Side-chain changes in a minibinder against a DUF503 domain-containing protein

The surface covered on this target, a DUF503 domain-containing protein from Actinomycetota, ran along a helix, through the following loop and onto a strand, with the end of another helix alongside. The binder was a 70-residue helical miniprotein. Nothing here was measured experimentally, and all structures and binding effects were computational predictions.

Target sequence: MFTGILELDLLLGDVHSLKEKRTVVRPIVSEVRRRFEVAVAEVGHLQLHRRSLIGVAVVAPDAAHCRRVLDACERWVVARPEIEVLSAHQRLVGDDDEFEAPDVGDDEPSFAQPRQRPGEEDQP

Starting binder: MYERLRAAAEARGLSERKYPLLRGAFRYFFYKHPGSMPSVEDLMEIIASLKEEDVRIGPEDIREILRELQ

Folding the sequences together gives this model.
């Protein structure tokens, strides 16, 4: 069993109060939960008007499934025009026991497929 | 760039529902590959992965929009 964890550090534009921040962040959190059926909440920068740390968690039988779900969440959030993702960090927590034959056919499950040439700002 | 992207999308007659999806795909591409321009295939893959309900953008529209941006 694996647990996948994604942390997204968001910069919010044109926000001047915590009330205003909630109108930006709450819809994003709700859509991520609905679309990807994950646990998701604001978990940091709670008192900052223009920052938000979003935490995402998913449980799956294998690491590849966790990665695919977290990648989809990250992609969707990055695509939102009202925020900027400053950094993203994914990690897996779980047993390394294999209970099923590996699904490695001709399609290797790539780990996020960032070529190996991330920018200097990449802080997983 | 997004002003040019919006103008190109309007010139192709992209519906108001399609432009946010296309813009989002460009945002994700530049997030992963700063300083590069996406191909038609790059954008099609990203758009499919965003799983937007009832919104589709054809490869011909994307190709023409990319041509306008060059």
């Amino acid at each position: 069993m694996f647990t996948g964890i994604l942390e997204l550090d968001l910069l919010l534009g044109d926000v001047h109060s915590l009330k205003e921040k909630r109108t930006v962040v709450r819809p994003i959190v709700s859509e991520v939960r609905r679309r990807f059926e994950v646990a998701v909440a604001e978990v940091g920068h709670l008192q900052l008007h223009r920052r938000s740390l979003i935490g995402v968690a998913v449980v799956a039988p294998d690491a590849a499934h966790c990665r695919r779900v977290l990648d989809a969440c990250e992609r969707w959030v990055v695509a939102r025009p009202e925020i900027e993702v400053l950094s993203a960090h994914q990690r897996l927590v779980g047993d390394d026991d294999e209970f099923e034959a590996p699904d490695v056919g001709d399609d290797e499950p790539s780990f996020a497929q960032p070529r190996q040439r991330p920018g200097e700002e990449d802080q997983p | 760039m997004y002003e040019r992207l919006r103008a190109a999308a309007e010139a192709r007659g992209l519906s108001e529902r399609k432009y946010p999806l296309l813009r989002g795909a460009f945002r994700y591409f530049f997030y992963k590959h700063p300083g590069s321009m996406p191909s038609v295939e790059d954008l099609m893959e990203i758009i499919a992965s965003l799983k937007e309900e009832d919104v589709r953008i054809g490869p011909e529209d994307i190709r023409e929009i990319l041509r306008e941006l060059q």

At the start, helix 2 of the binder presented Arg27, Tyr28 and Tyr31 to the target, helix 3 presented Ser49 and Leu50, and the following loop added Glu52. Each mutation was made in the current lead, meaning the best binder up to that point.

Trial 1. With p.Lys32Trp, the binder was predicted to grip the target far worse than the starting design. Lys32, in binder helix 2, had made no consistent target contact, yet the tryptophan variant could not be placed reliably. Lost charge or added bulk may have mattered, but the starting contacts did not explain the drop.

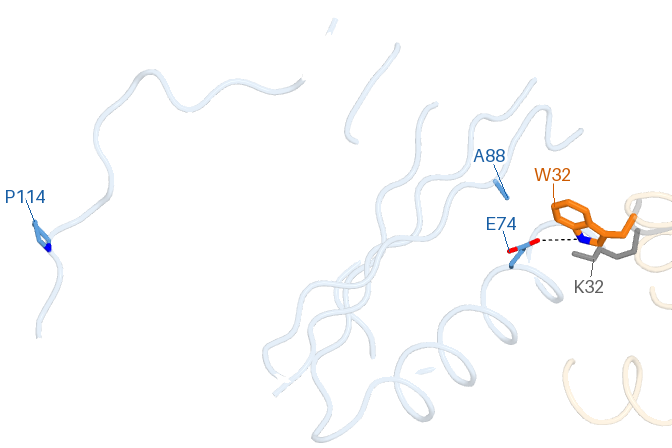
The binder's p.Lys32Trp mutation, with the old side chain gray, the new one orange, and target Glu74, Ala88 and Pro114 blue. Only one of the repeated predictions is pictured each time, with dashes for its possible hydrogen bonds; the description keeps to bonds found in a majority of the models.

Trial 2. Predicted binding after p.Gly24Ser was reduced. Gly24, in binder helix 2, had just grazed target Ala79, and with serine the binding arrangement became uncertain. Glycine lets helices approach closely, so even a small side chain may have crowded this spot.

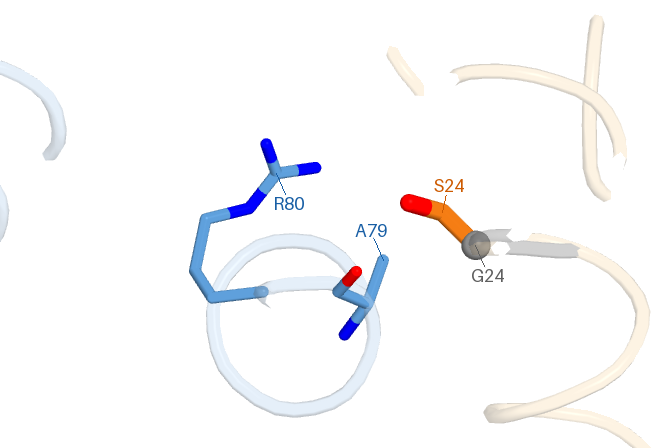
The p.Gly24Ser variant laid onto the earlier pose, with target Ala79 and Arg80.

Trial 3. The p.Tyr31Ile variant was compared with the current lead, and its modelled binding was judged far worse. From binder helix 2, Tyr31 had hydrogen-bonded to target Glu74 and rested against Glu74, Val78 and Val85. Isoleucine gave no dependable complex, plausibly because it lacked the reach, flat ring and polar group of tyrosine.

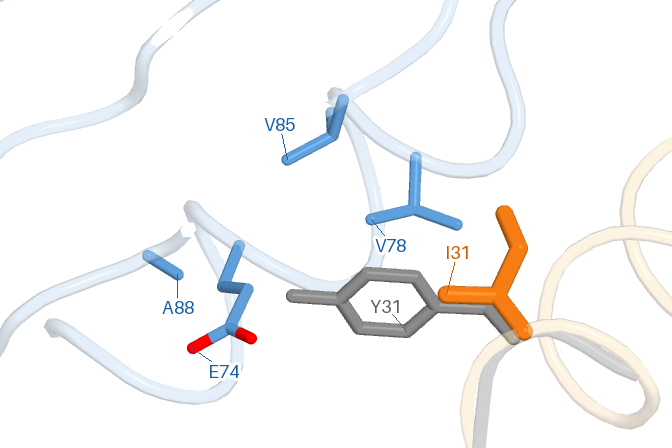
The p.Tyr31Ile variant laid onto the earlier pose, with target Glu74, Val78, Val85 and Ala88.

Trial 4. For predicted binding, p.Leu50Phe was beneficial, and the variant became the current lead. Leu50, in binder helix 3, had lain against target Arg75, Trp76 and Ala79. Phenylalanine kept those partners and added a hydrogen bond from its backbone to target Arg35, although binder Glu52 lost its salt bridge to target Arg80. The larger ring probably filled this patch well enough to offset that loss.

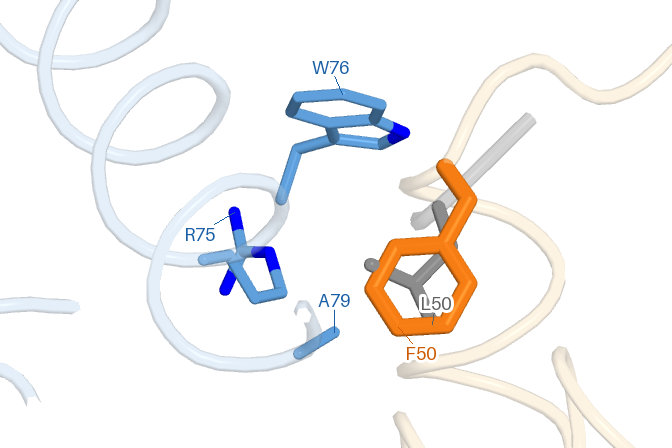
The binder's p.Leu50Phe mutation, with target Arg75, Trp76 and Ala79.

Trial 5. The computed effect of p.His33Phe on binding was positive, and it was carried forward with p.Leu50Phe. Neither residue at this binder loop position touched the target consistently, and binder Tyr31 stopped packing against target Glu74. The contacts did not account for the gain, though an effect on the loop's shape was possible.

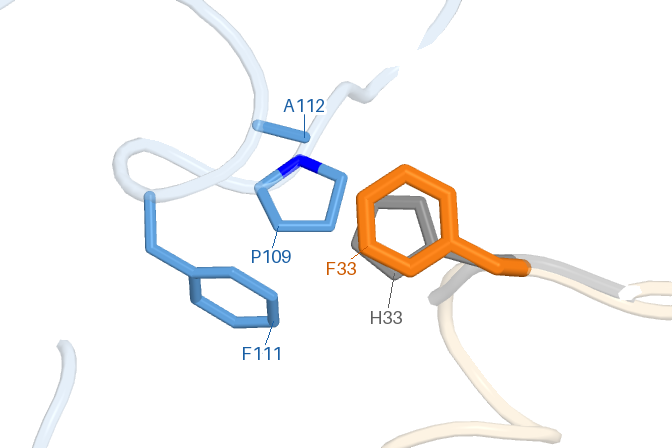
The p.His33Phe mutation, with the old binder laid onto the new pose and target Pro109, Phe111 and Ala112 drawn.

Trial 6. With p.Phe29Leu, the binder was expected to hold the target far less well. Neither side chain at this helix 2 position engaged the target steadily. However, binder Arg27 lost its packing against target Ala79 and its hydrogen bond to the backbone of target Arg80, while binder Ser49 lost its packing against target Arg75. The damage therefore appeared to be indirect.

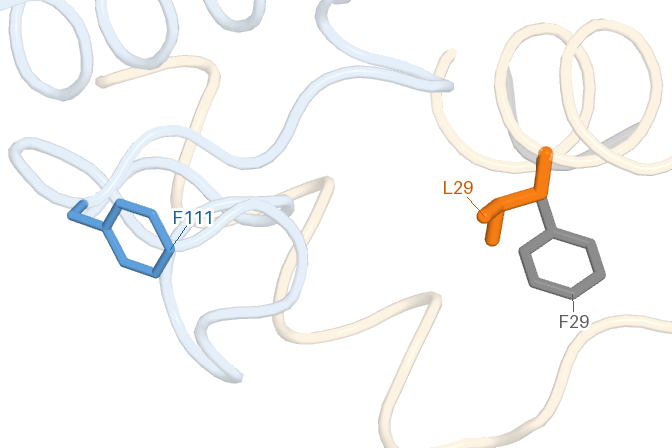
The binder's p.Phe29Leu mutation, with target Phe111.

Trial 7. Modelled binding after p.Ser49Arg was sharply reduced. Ser49, in binder helix 3, had nestled against target Arg75 and hydrogen-bonded to it, whereas the variant had no trustworthy placement. A long, positive side chain facing another arginine could have caused both crowding and repulsion.

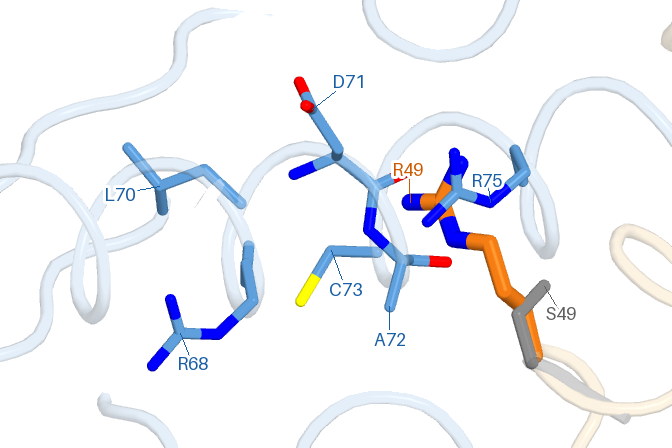
The p.Ser49Arg variant laid onto the earlier pose, with target residues including Asp71, Ala72 and Arg75.

Trial 8. Set against the current lead, the p.Arg27Val variant was predicted to bind worse. From binder helix 2, Arg27 had hydrogen-bonded to the target backbone at Val78, Arg80 and Ile83 and leaned on Ala79. Valine only brushed target Val78. Arginine can donate hydrogen bonds to several carbonyls exposed around a helix end, and losing that ability was the likely cost.

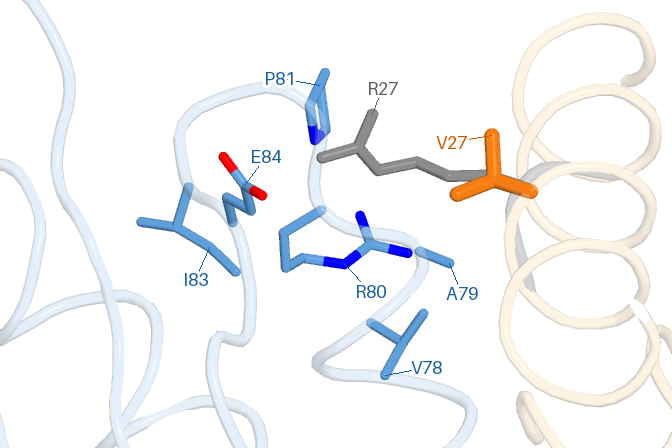
The binder's p.Arg27Val mutation, with target residues including Val78, Ala79, Arg80 and Ile83.

Trial 9. For computed binding, p.Arg27Met was very harmful. The hydrogen bonds from binder Arg27 gave way to glancing contacts with target Val78, Ala79, Arg80 and Pro81, and the binder shifted position. Methionine is long and flexible but has no side-chain donor, which suggested that reach alone could not replace arginine's polar tip.

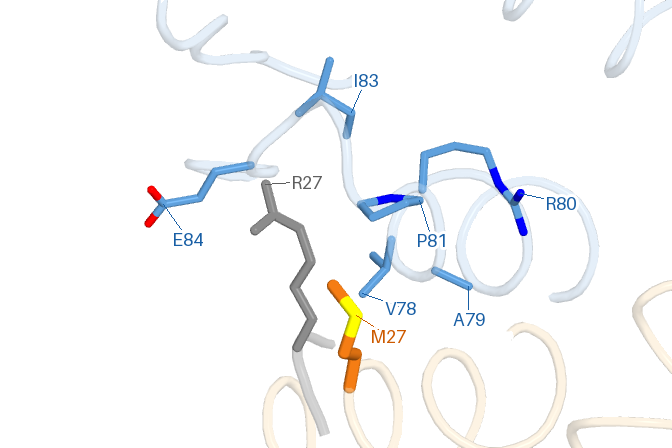
The binder's p.Arg27Met mutation, with target residues including Val78, Ala79, Arg80 and Pro81.

Trial 10. The predicted effect of p.Gly24Ile on binding was strongly negative. Binder Gly24 had sat just within reach of target Ala79, and isoleucine left no well-defined complex. This bulkier residue cost more than serine had, consistent with a shortage of room, although the two were tried in different leads.

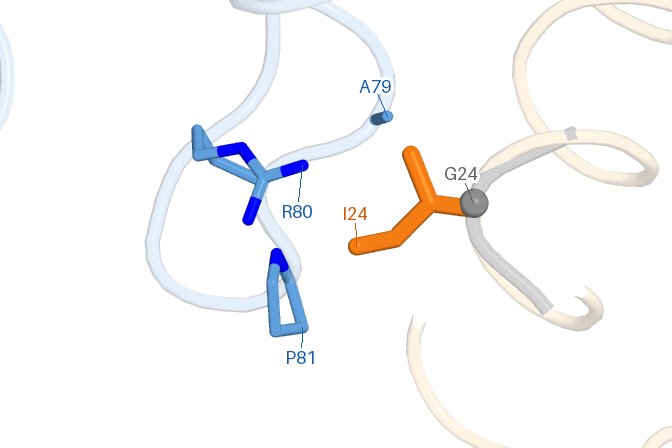
The p.Gly24Ile variant laid onto the earlier pose, with target Ala79, Arg80 and Pro81.

Trial 11. With p.Tyr28Glu, the binder's modelled grip was far weaker. Tyr28, in binder helix 2, had covered target Arg75 and Val78, and the glutamate variant found no convincing position. An acid near arginine might have looked attractive, but the ring's broad contact with valine and the arginine side chain was apparently worth more.

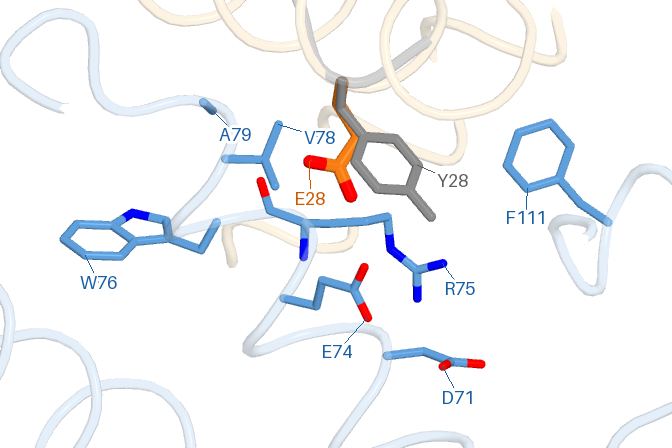
The p.Tyr28Glu variant laid onto the earlier pose, with target residues including Glu74, Arg75 and Val78.

Trial 12. Predicted binding after p.Phe29Asp was essentially unchanged, so the current lead kept Phe29. Aspartate, like phenylalanine, made no lasting target contact from binder helix 2. The result argued against a simple need for a large hydrophobic residue here, and left unexplained why leucine had fared so poorly.

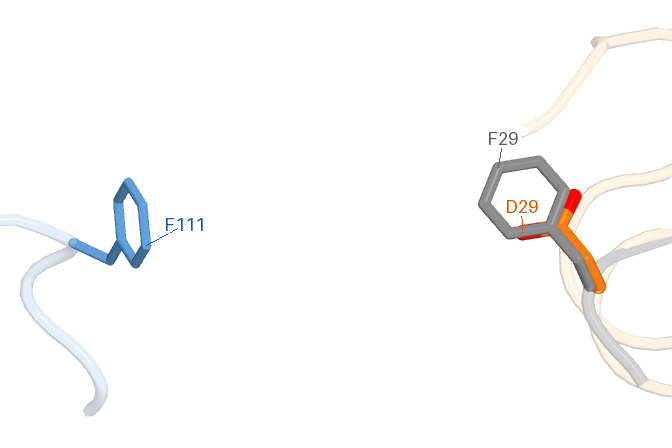
The binder's p.Phe29Asp mutation, with target Phe111.

Trial 13. The p.Phe50Tyr variant was weighed against the current lead, and its computed binding was far worse. In binder helix 3, tyrosine kept the backbone hydrogen bond to target Arg35 and the packing against target Arg75, Trp76 and Ala79. Binder Tyr31 even regained its packing against target Glu74. These contacts did not explain the loss, though burying a hydroxyl without a partner was one possible cause.

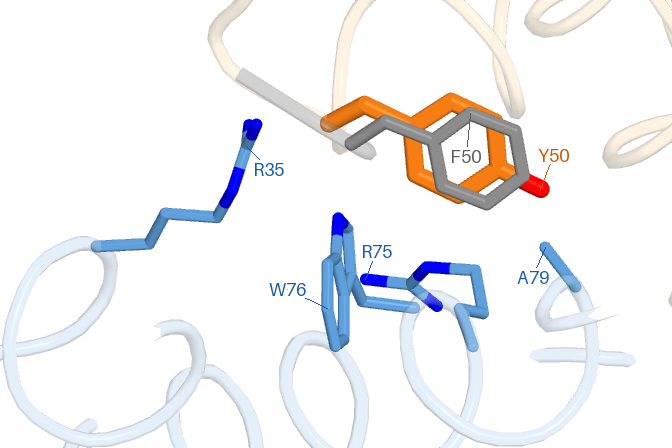
The binder's p.Phe50Tyr mutation, with target Arg35, Arg75, Trp76 and Ala79.

Trial 14. For modelled binding, p.Lys51Asp was severely damaging. Lys51, in the binder loop after helix 3, had rested on target Phe36, and with aspartate the binder's placement became unreliable. Lysine's hydrocarbon stem can lie along an aromatic ring, which a short acid would struggle to do. The charge reversal may also have contributed.

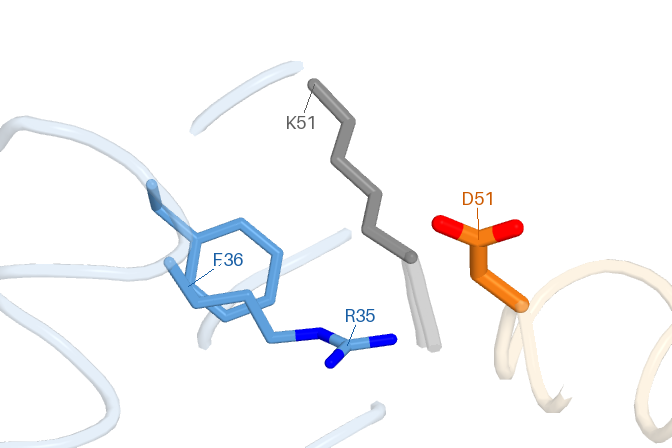
The binder's p.Lys51Asp mutation, with target Arg35 and Phe36.

Trial 15. The effect of p.Tyr31Trp on predicted binding was strongly positive, and the variant became the current lead. Binder Tyr31 had hydrogen-bonded to target Glu74 and touched Val78 and Val85. Tryptophan spread across target Glu74, Val78, Val85 and Ala88 and hydrogen-bonded to the Val85 backbone. Binder Tyr28 gained a hydrogen bond to target Glu74, while binder Ser49 exchanged its contacts with target Arg75 for packing against Ala72. The indole seemed to suit the space between helix and strand, offering a wider surface and an NH for the strand backbone.

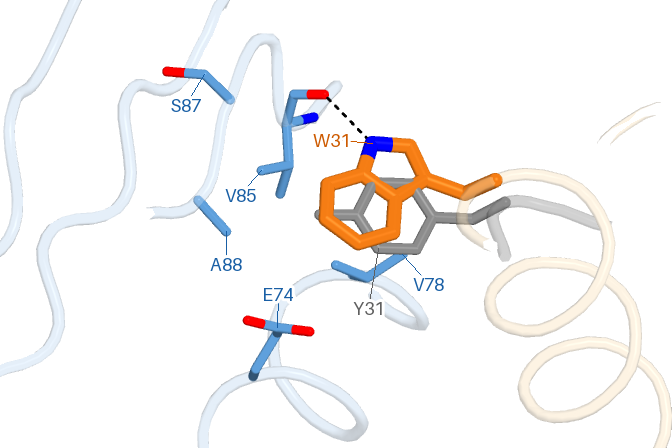
The binder's p.Tyr31Trp mutation, with target Glu74, Val78, Val85, Ser87 and Ala88.

Trial 16. With p.Phe50Tyr, now in the lead carrying Trp31, the binder was predicted to grip worse, and Phe50 stayed. Tyrosine again preserved the contacts with target Arg35, Arg75, Trp76 and Ala79, so they offered no explanation. The penalty was smaller this time, but its recurrence suggested that the hydroxyl itself was unwelcome.

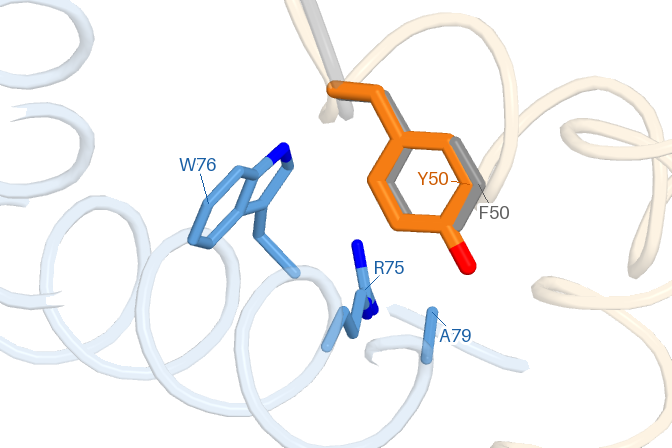
The p.Phe50Tyr mutation, with the old binder laid onto the new pose and target Arg75, Trp76 and Ala79 drawn.

The best design overall combined p.Leu50Phe, p.His33Phe and p.Tyr31Trp. It was predicted to bind far better than the start, and its interface was modelled with confidence.

Final binder: MYERLRAAAEARGLSERKYPLLRGAFRYFFWKFPGSMPSVEDLMEIIASFKEEDVRIGPEDIREILRELQ

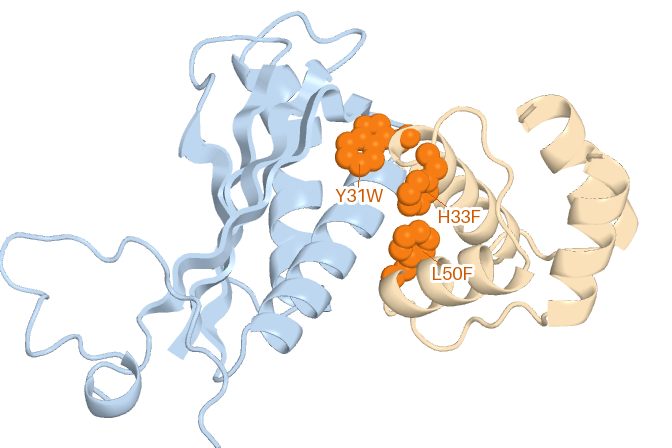
The whole final complex, with the target pale blue, the binder pale orange, and the changed binder side chains Trp31, Phe33 and Phe50 as orange spheres.

For this target, the predictions favored aromatic packing combined with hydrogen bonds to exposed backbone. On binder helix 2, that meant arginine at 27 for the target backbone at Val78, Arg80 and Ile83, tyrosine at 28 over target Glu74, Arg75 and Val78, and tryptophan at 31 reaching the strand at target Val85 and Ala88. On helix 3 and its loop, they favored a small serine at 49, phenylalanine at 50 against target Arg75, Trp76 and Ala79, and lysine at 51 against target Phe36. Binder Phe33 was also preferred, for unclear reasons. In the final model, binder Lys32 and Glu52 formed salt bridges with target Glu74 and Arg35 respectively, and binder Ile46 touched target Arg75, though positions 46 and 52 were never varied.

The predictions went against adding a side chain at binder position 24, nonpolar replacements at 27, acids at 28 or 51, isoleucine at 31, tryptophan at 32, arginine at 49 and a ring hydroxyl at 50. They also disfavored leucine at 29, so even a position without steady target contact was not automatically safe to change.